The target is peptidyl-prolyl cis-trans isomerase-like 1, a member of the cyclophilin family, and the binder is a 78-residue miniprotein.

Target sequence: MATDVAFDTSMGSFTVELYNSHAPKTCKNFATLAQRGYYNNVIFHRIIPNFMVQTGDPTGTGRGGSSIYGEKFEDEIRADLKHTGAGILSMANSGPNTNGSQFFVTLAPTPWLDGKHTIFGRVKSGMRVIQRMGLVKTNGEDRPVDEVKIIRARVVEEGEE

Starting binder: MSDEEYEKILEVLFIQILKYFKKDFKKPSKDRGIYLDKEDVKEMVKYYLEYEKIYSERTGKNNSSRTSFVKNVLKELE

Here is the predicted structure of the unmutated complex.
């Protein structure tokens, strides 16, 4: 069972740790997609300063991406997990029980998202890379003017660097 | 939260509420993201008004036009 996923991006590397006990179905989906190369060459299509960075859509449109379970799967909302600060790994969606492959990392507290988005991990290392992403120039649709992308995502084996 | 953090969060909340208001309130977004249906926008408005009160009380600063707009959005949703 994967505990960490490493990302090499056009702006540097970061690693997230997964909350497998709190959100087992979401974590399995995320780790499996990462291992399959599903996230490779996927852009951060939406970055909002002081709020979050969003990615995980192979089409890059914001409307795409599927899970290993099908187009959509249920939320895993835990009362003891809240969007309390920067570096929280959470699922993007289009309403209740609409998780696919898209996810975001917070840049600040976002408590209005509590109970609505599955929290399934946190940034373990490389938060400075995420913070720098939050400062890139974006257009009127919050898309980076200069492309920011995941070059490669991979599951980190227990004890591995 | 610090005064600076409240100021930043208030800006985020206002811009997202404004974007929702410029679109059809009755249709969920097909984009995956920070989902903004009617109930989500109500929650954002509640946080905006709460944080604006705290920020205003602590700093003496306020933005009455934004607050009035956000209150009107709440009325539209109720």
């Amino acid at each position: 069972m994967a505990t960490d996923v490493a990302f090499d991006t056009s702006m540097g590397s970061f690693t997230v740790e997964l909350y497998n006990s709190h959100a087992p179905k979401t974590c399995k989906n995320f780790a499996t997609l990462a291992q399959r190369g599903y996230y490779n060459n996927v852009i951060f299509h939406r970055i909002i300063p002081n709020f979050m960075v969003q990615t995980g859509d192979p089409t890059g449109t914001g409307r795409g991406g599927s899970s290993i379970y099908g187009e959509k799967f249920e939320d895993e909302i835990r009362a003891d997990l809240k969007h309390t600060g920067a570096g929280i790994l959470s699922m993007a969606n289009s309403g209740p029980n609409t998780n696919g492959s898209q996810f975001f990392v917070t840049l600040a507290p976002t408590p209005w998202l509590d109970g609505k988005h599955t929290i399934f991990g946190r940034v373990k290392s490389g938060m400075r890379v995420i913070q720098r992403m939050g400062l890139v120039k974006t257009n009127g649709e919050d898309r980076p003017v200069d492309e920011v992308k995941i070059i490669r995502a991979r599951v980190v084996e227990e004890g591995e660097e | 939260m610090s005064d600076e953090e409240y100021e930043k969060i208030l800006e985020v909340l206002f811009i997202q509420i404004l974007k929702y208001f410029k679109k059809d309130f009755k249709k969920p977004s097909k984009d995956r993201g920070i989902y903004l249906d009617k109930e989500d926008v109500k929650e954002m408005v509640k946080y905006y008004l709460e944080y604006e009160k705290i920020y205003s009380e602590r700093t003496g600063k306020n933005n009455s036009s934004r607050t009035s707009f956000v209150k009107n959005v709440l009325k539209e949703l109720e």

The site on the target includes a helical stretch carrying Pro111, Trp112 and Leu113, strands bearing Phe51, Met52, Gln54 and Phe104, and loops that supply Asn50, Gly62, Asn93, Pro109 and Lys116. The binder meets it with two helices and the loop between them. Every structure here is computed, and every effect on binding is a judgment from the modelled interface, not a measurement. Each step makes a few swaps in the binder and is compared with the running best.

## Step 1: Leu13 and Tyr51

We begin with Leu13 to Phe and Tyr51 to Val, a pair predicted to weaken binding. In the first helix, Phe13 keeps leucine's contact with target Trp112 and adds target Phe51, but binder Ile9 comes away from target Pro109 and Trp112. In the second helix, valine cannot reach target Pro111 as tyrosine does. The losses appear to outweigh the gain, and we keep the starting design.

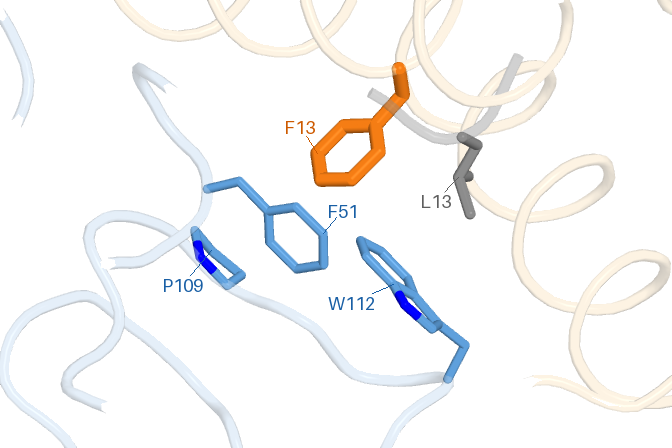
Leu13 to Phe beside target Phe51, Pro109 and Trp112, with the old side chain gray, the new one orange and target residues blue. In every panel, a dashed line is a polar contact in that particular model; the text counts only contacts that most of the models share.

## Step 2: Ile9, Gly33 and Tyr35

With Ile9 to Phe, Gly33 to Ser and Tyr35 to Asp, the design is predicted to bind more weakly. Phe9 adds target Pro111, and Ser33 touches target Arg46 while preserving the backbone hydrogen bond to target Asn93. Asp35 gives up tyrosine's hold on target Asn93, Ser94 and Gly95. Any of the three could be responsible, and none is kept.

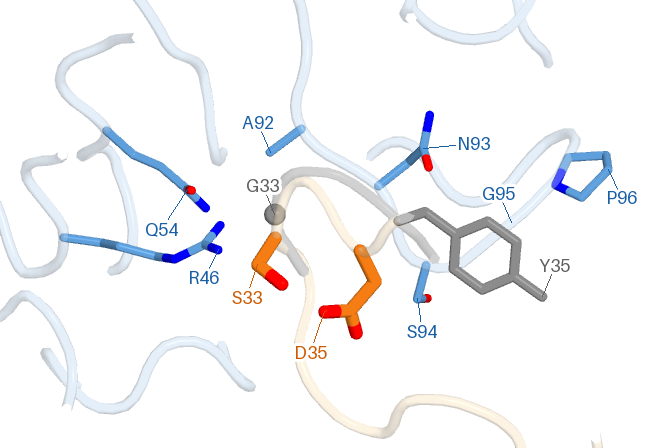
Gly33 to Ser and Tyr35 to Asp, with target Arg46, Asn93, Ser94 and Gly95.

## Step 3: Ile9, Arg32 and Tyr35

Ile9 to Tyr, Arg32 to Ser and Tyr35 to Leu are predicted to destabilize the complex. The long Arg32 side chain reaches from the binder's loop to the backbone of target Gly65, Glu71 and Thr98. Serine retains only the hydrogen bonds made by its own backbone, to target Gln54 and Gly62. Tyr9 bonds to the backbone of target Pro109 but leaves Trp112, and Leu35 touches just target Ser94. The thinner loop contacts are a plausible cost, and the start stands.

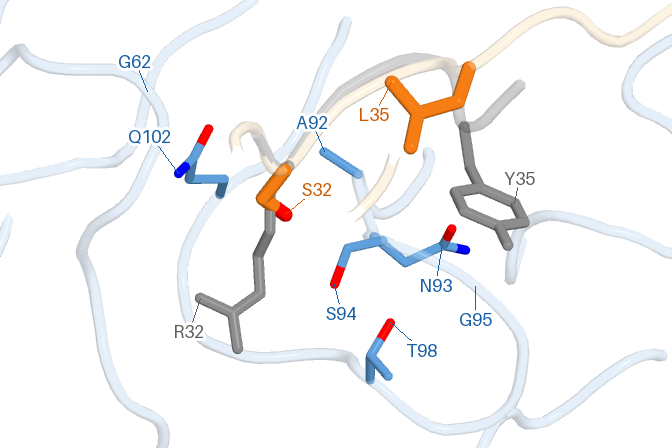
Arg32 to Ser and Tyr35 to Leu near target Gly62, Asn93, Ser94, Thr98 and Gln102.

## Step 4: Leu13, Glu43 and Tyr47

Next come Leu13 to Tyr, Glu43 to Asp and Tyr47 to Thr, and predicted binding is weaker. Tyr13 covers target Pro111 and Trp112, but the shortened residues on the second helix both let go: position 43 of target Lys116, and position 47 of target Pro111 and Trp112. Threonine is probably too small to span that gap. We discard the set.

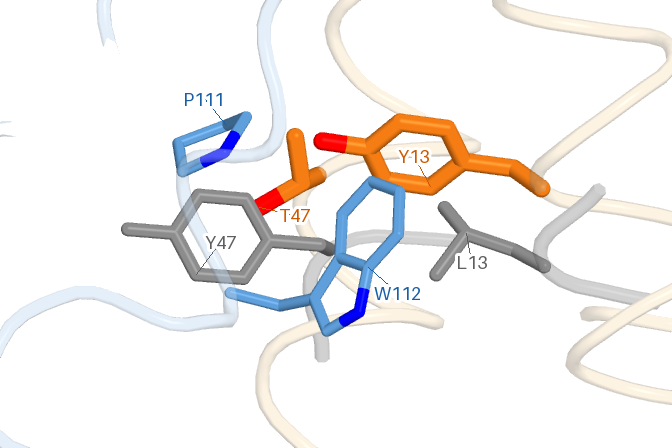
Leu13 to Tyr and Tyr47 to Thr around target Pro111 and Trp112.

## Step 5: Arg32, Gly33 and Tyr51

Together, Arg32 to His, Gly33 to Ser and Tyr51 to His are predicted to impair binding. Histidine only grazes the target loops where arginine makes its hydrogen bonds. Ser33 bonds to target Gly62 in place of Asn93, and His51 loses target Pro111. The binder's loop looks less well anchored, and the running best is unchanged.

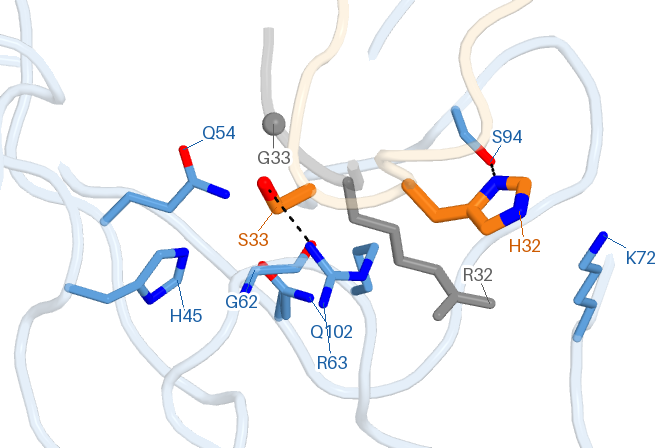
Arg32 to His and Gly33 to Ser among target Gln54, Gly62, Arg63 and Ser94.

## Step 6: Val12, Ile34 and Glu39

Val12 to Ala, Ile34 to Leu and Glu39 to Ile give weaker predicted binding. Ile34 sits in a hydrophobic pocket lined by target Phe51, Met52, Phe104 and Leu113, whereas leucine here meets only target Ala92. Ala12 keeps target Asn50 but falls short of Phe51 and Trp112. Position 39 has little contact either way, so lost nonpolar packing is the likelier cause. These swaps are dropped.

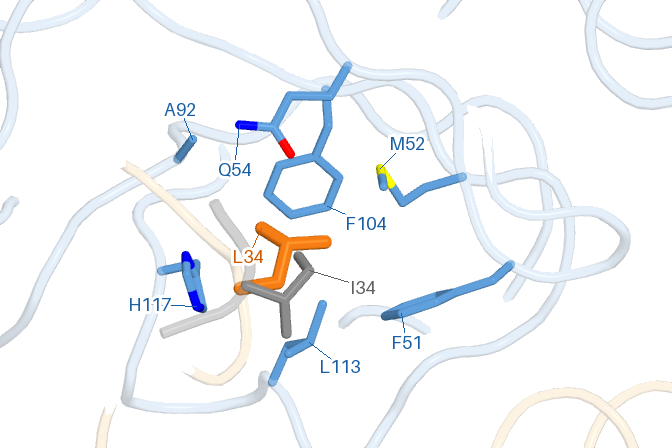
Ile34 to Leu with target Phe51, Met52, Ala92, Phe104 and Leu113.

## Step 7: Val12, Ile34 and Met44

Now take Val12 to Ile, Ile34 to Tyr and Met44 to Phe: the design is predicted to bind far more weakly and is set aside. It cannot be placed reliably on the target, so we have no new contacts to read. All three swaps enlarge side chains already touching the target, and tyrosine would bring a hydroxyl into a greasy pocket. Crowding or a buried polar group is possible, but neither is established.

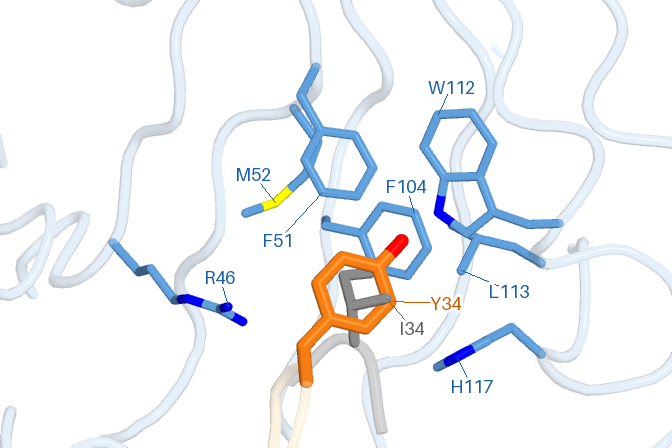
Ile34 to Tyr, shown with target Phe51, Met52, Phe104 and Leu113.

## Step 8: Gln16 and Lys19

Gln16 to Leu and Lys19 to Ala leave predicted binding about the same. Leucine rests against target Phe51, as glutamine does, while alanine removes the salt bridge to target Asp142. Either that bridge is worth little or the two swaps offset each other. We stay with the start.

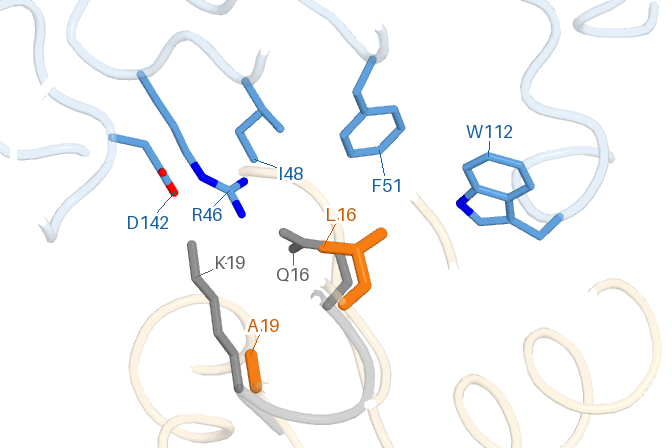
Gln16 to Leu and Lys19 to Ala, with target Phe51 and Asp142.

## Step 9: Leu13, Lys30 and Glu39

Leu13 to Phe, Lys30 to Leu and Glu39 to Gly are predicted to destabilize the complex severely. No dependable bound arrangement emerges. Lys30 and Glu39 only brush the target beforehand, and Phe13 is accommodated in step 1, so contacts do not explain the size of the drop. Glycine may loosen the second helix. Nothing carries forward.

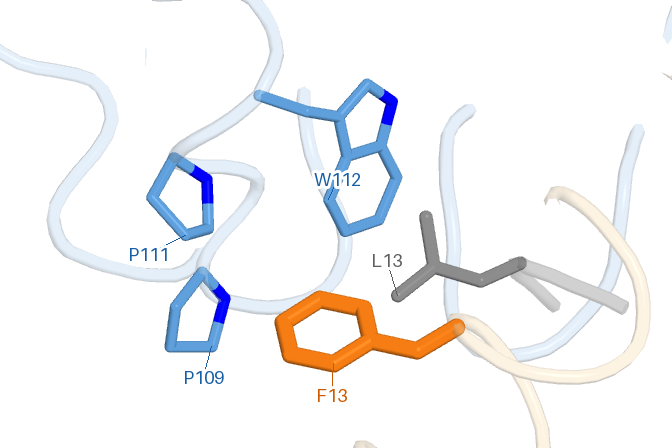
Leu13 to Phe near target Pro109, Pro111 and Trp112.

## Step 10: Met1 and Tyr35

After Met1 to Ile and Tyr35 to Val, predicted binding is essentially unchanged. Yet position 1 releases target Pro109, and position 35 releases target Asn93, Ser94 and Gly95. Those contacts seem dispensable here, which cautions us against blaming position 35 alone in steps 2 and 3. The start remains the running best.

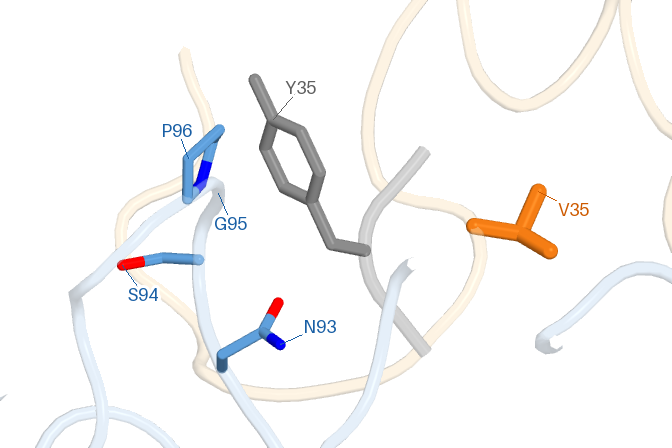
Tyr35 to Val beside target Asn93, Ser94 and Gly95.

## Step 11: Lys8, Ile15 and Lys30

Lys8 to Asn, Ile15 to Asn and Lys30 to Met are predicted to improve binding. Asn8 meets target Asn50 just as lysine does, position 15 stays clear of the target, and Met30 skims target Arg63. Elsewhere, binder Ile34 gains target His117, while binder Arg32 loses target Gly65 and Asn93. These small shifts offer no clear explanation. All three swaps enter the new running best.

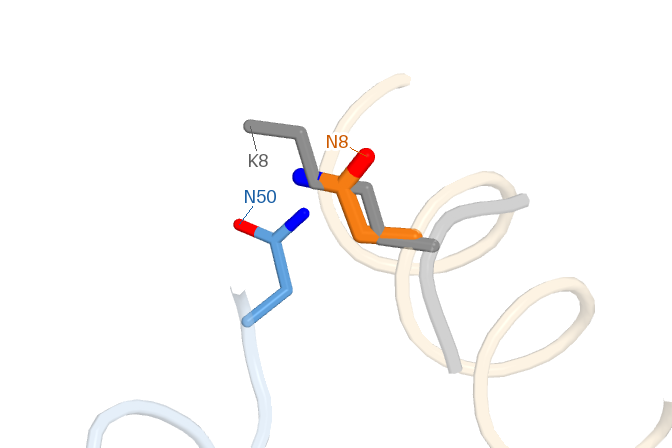
Lys8 to Asn next to target Asn50.

## Step 12: Lys19, Glu43 and Tyr47

With Lys19 to Glu, Glu43 to Asn and Tyr47 to Gly, predicted binding is much weaker. Glu19 puts an acid where lysine pairs with target Asp142. Asn43 leaves target Trp112, which Glu43 touches in the running best, and Gly47 has no side chain to cover target Pro111 and Trp112. As in step 4, emptying position 47 is a likely cost, and glycine also favors helices poorly. We keep the step 11 design.

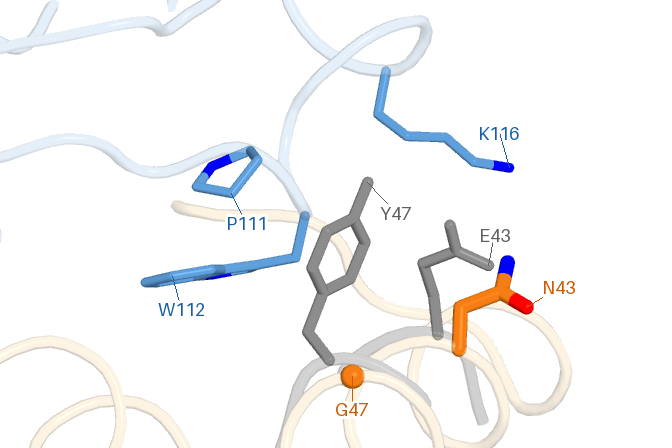
Tyr47 to Gly and Glu43 to Asn, with target Pro111, Trp112 and Lys116.

## Step 13: Asn8 and Leu13

Asn8 to Glu and Leu13 to Ile are predicted to impair binding sharply. Glu8 loses target Asn50. Ile13 still touches target Trp112, but binder Ile9 no longer does, and binder Lys19 ends up near the like charge of target Arg46. Isoleucine branches close to the backbone and may shift how this helix sits, though we cannot separate the two swaps. Both are left behind.

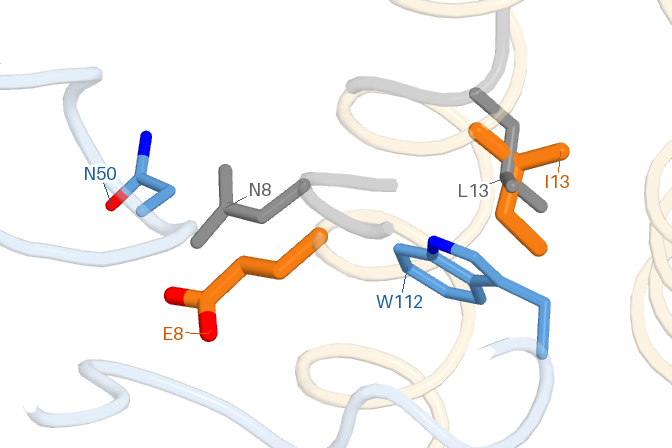
Leu13 to Ile and Asn8 to Glu beside target Trp112 and Asn50.

## Step 14: Glu43 and Met44

The design carrying Glu43 to Gln and Met44 to Phe is predicted to bind more weakly. Gln43 makes only glancing contact with target Trp112 and Lys116. Phe44 keeps target Trp112, while binder Ile9 loses target Pro109. A rigid ring may fit beside the tryptophan less easily than flexible methionine does. The running best holds.

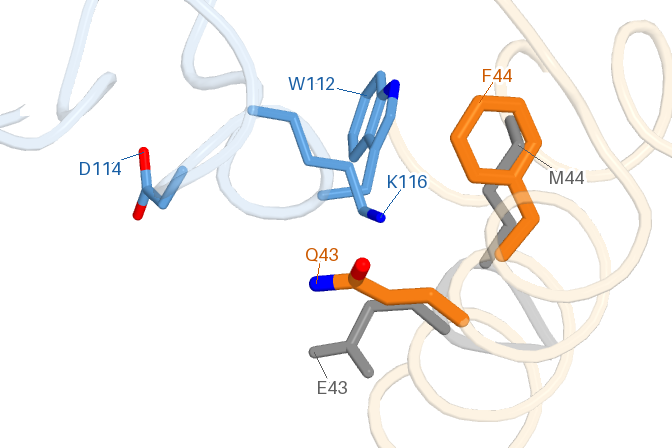
Glu43 to Gln and Met44 to Phe near target Trp112 and Lys116.

## Step 15: Ile9, Val12 and Ile34

For Ile9 to Leu, Val12 to Ala and Ile34 to Leu, predicted binding is far weaker. This time Leu34 does occupy the pocket. The visible losses are on the first helix, where Leu9 is only loosely against target Pro109 and Trp112, and Ala12 again misses target Phe51 and Trp112. That shared loss with step 6 suggests valine's bulk matters. We pass over this set.

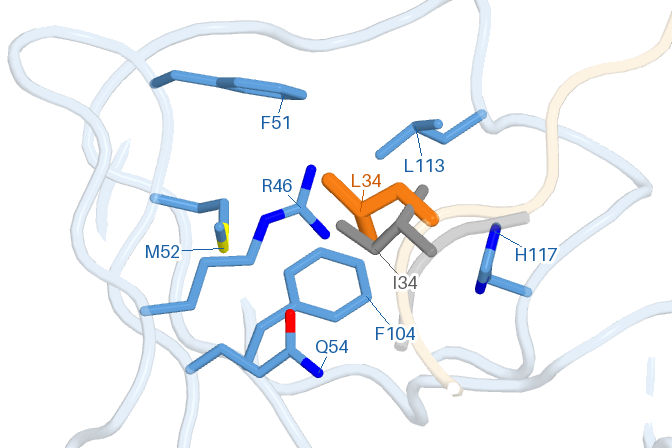
Ile34 to Leu among target Phe51, Met52, Phe104, Leu113 and His117.

## Step 16: Gln16, Glu43 and Tyr47

Gln16 to Leu, Glu43 to Asn and Tyr47 to Ile are predicted to stabilize the complex. Leu16 now lies against target Trp112 as well as Phe51, a good nonpolar match. Ile47 preserves the contacts with target Pro111 and Trp112, so an aromatic ring seems unnecessary there, and Asn43 hardly reaches Trp112. Since Leu16 also appears in the neutral step 8, credit belongs to the combination, which becomes the running best.

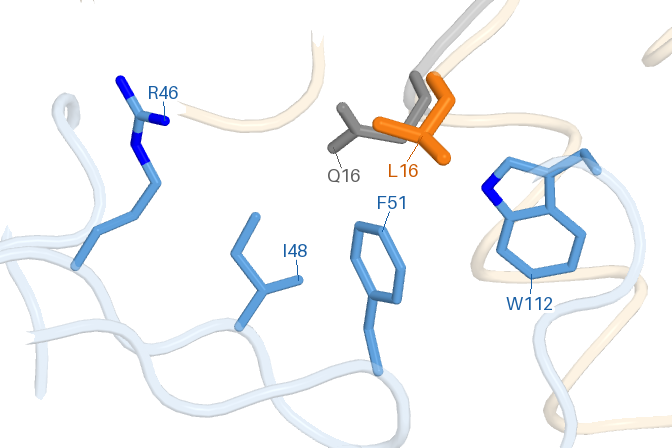
Gln16 to Leu with target Phe51 and Trp112.

## Step 17: Ile34 and Leu36

With Ile34 to Phe and Leu36 to Phe, the design is predicted to bind more tightly. Phe34 keeps target Phe51, Phe104 and Leu113 and extends to Met52 and His117, apparently filling the pocket more completely. Leu36 has no lasting contact with the target, but Phe36 reaches its Trp112 and Leu113. Either ring or both may supply the gain, and both join the running best.

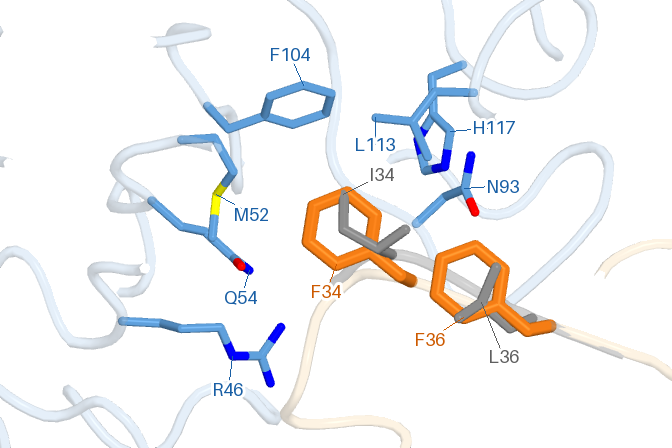
Ile34 to Phe and Leu36 to Phe, with target Met52, Phe104, Leu113 and His117.

## Step 18: Leu16, Tyr35 and Met44

Leu16 to Glu, Tyr35 to Thr and Met44 to Ile are predicted to impair binding. Glu16 loses target Trp112 and sets a charge beside target Phe51, probably a poor match. Thr35 leaves target Ser94 and Gly95. Ile44 keeps target Trp112, but binder Phe36 slips off target Leu113. Although binder Lys19 regains its salt bridge to target Asp142, that does not make up the difference, and the swaps are not kept.

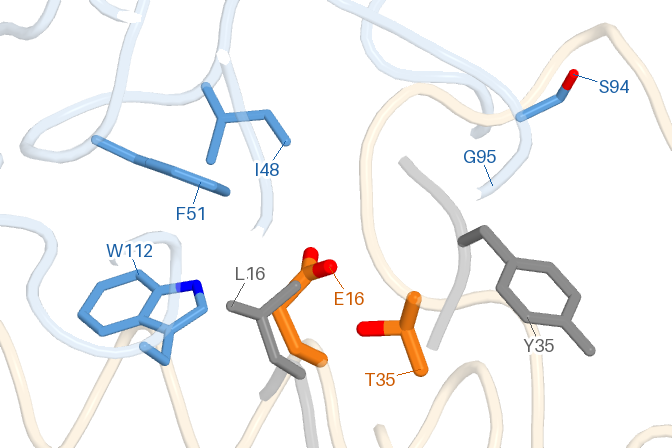
Tyr35 to Thr and Leu16 to Glu near target Phe51, Ser94, Gly95 and Trp112.

## Step 19: Ile9, Glu52 and Ser68

Ile9 to Leu, Glu52 to Asp and Ser68 to Lys make no appreciable difference to predicted binding. Leu9 holds target Trp112 while giving up Pro109, and positions 52 and 68 are off the interface before and after. Leucine thus seems tolerable at position 9, pointing to the other swaps in step 15. The running best stays as it is.

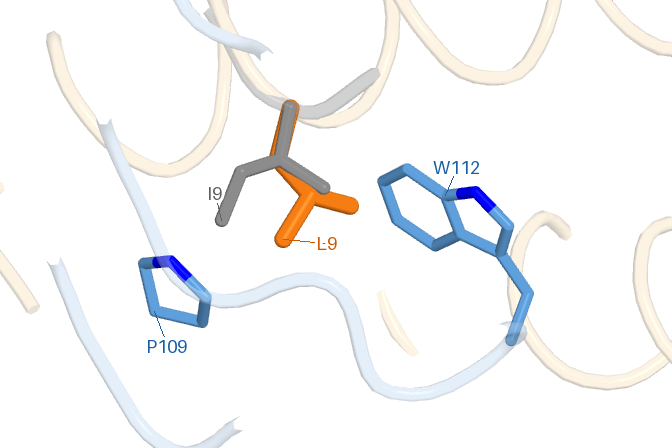
Ile9 to Leu beside target Pro109 and Trp112.

## What this target wants

The best design overall comes from step 17 and carries the swaps of steps 11, 16 and 17. It is predicted to bind far more tightly than the start, with a confidently modelled interface.

Final binder: MSDEEYENILEVLFNLILKYFKKDFKKPSMDRGFYFDKEDVKNMVKIYLEYEKIYSERTGKNNSSRTSFVKNVLKELE

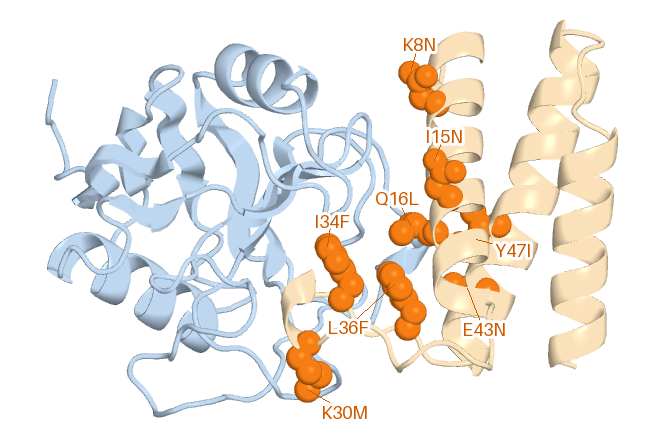
The whole final complex, with the target pale blue, the binder pale orange and side chains that differ from the start as orange spheres.

The predictions favor a nonpolar collar around target Trp112 and its neighbors Phe51 and Pro111. The binder builds it from Ile9, Val12, Leu13 and Leu16 on the first helix, Phe36 in the loop, and Met44 and Ile47 on the second helix. Fit appears to count for more than size, since every design replacing Leu13 or Met44 has weaker predicted binding, though always alongside other swaps.

In the loop, the favored design puts phenylalanine at position 34, in the pocket of target Phe51, Met52, Phe104, Leu113 and His117. It retains Arg32 and Gly33, whose backbones hydrogen bond to target Gln54 and Asn93. At the polar rim, binder Asn8 meets target Asn50 and binder Asp40 pairs with target Lys116, although Asp40 is never varied. Met1, Lys19 and Tyr35 look more negotiable.

The predictions argue against combinations that shrink Val12, leave position 47 too small to reach the target, replace Arg32 or Gly33, put tyrosine at 34, place acids at 8 or 16, or introduce glycine into the second helix.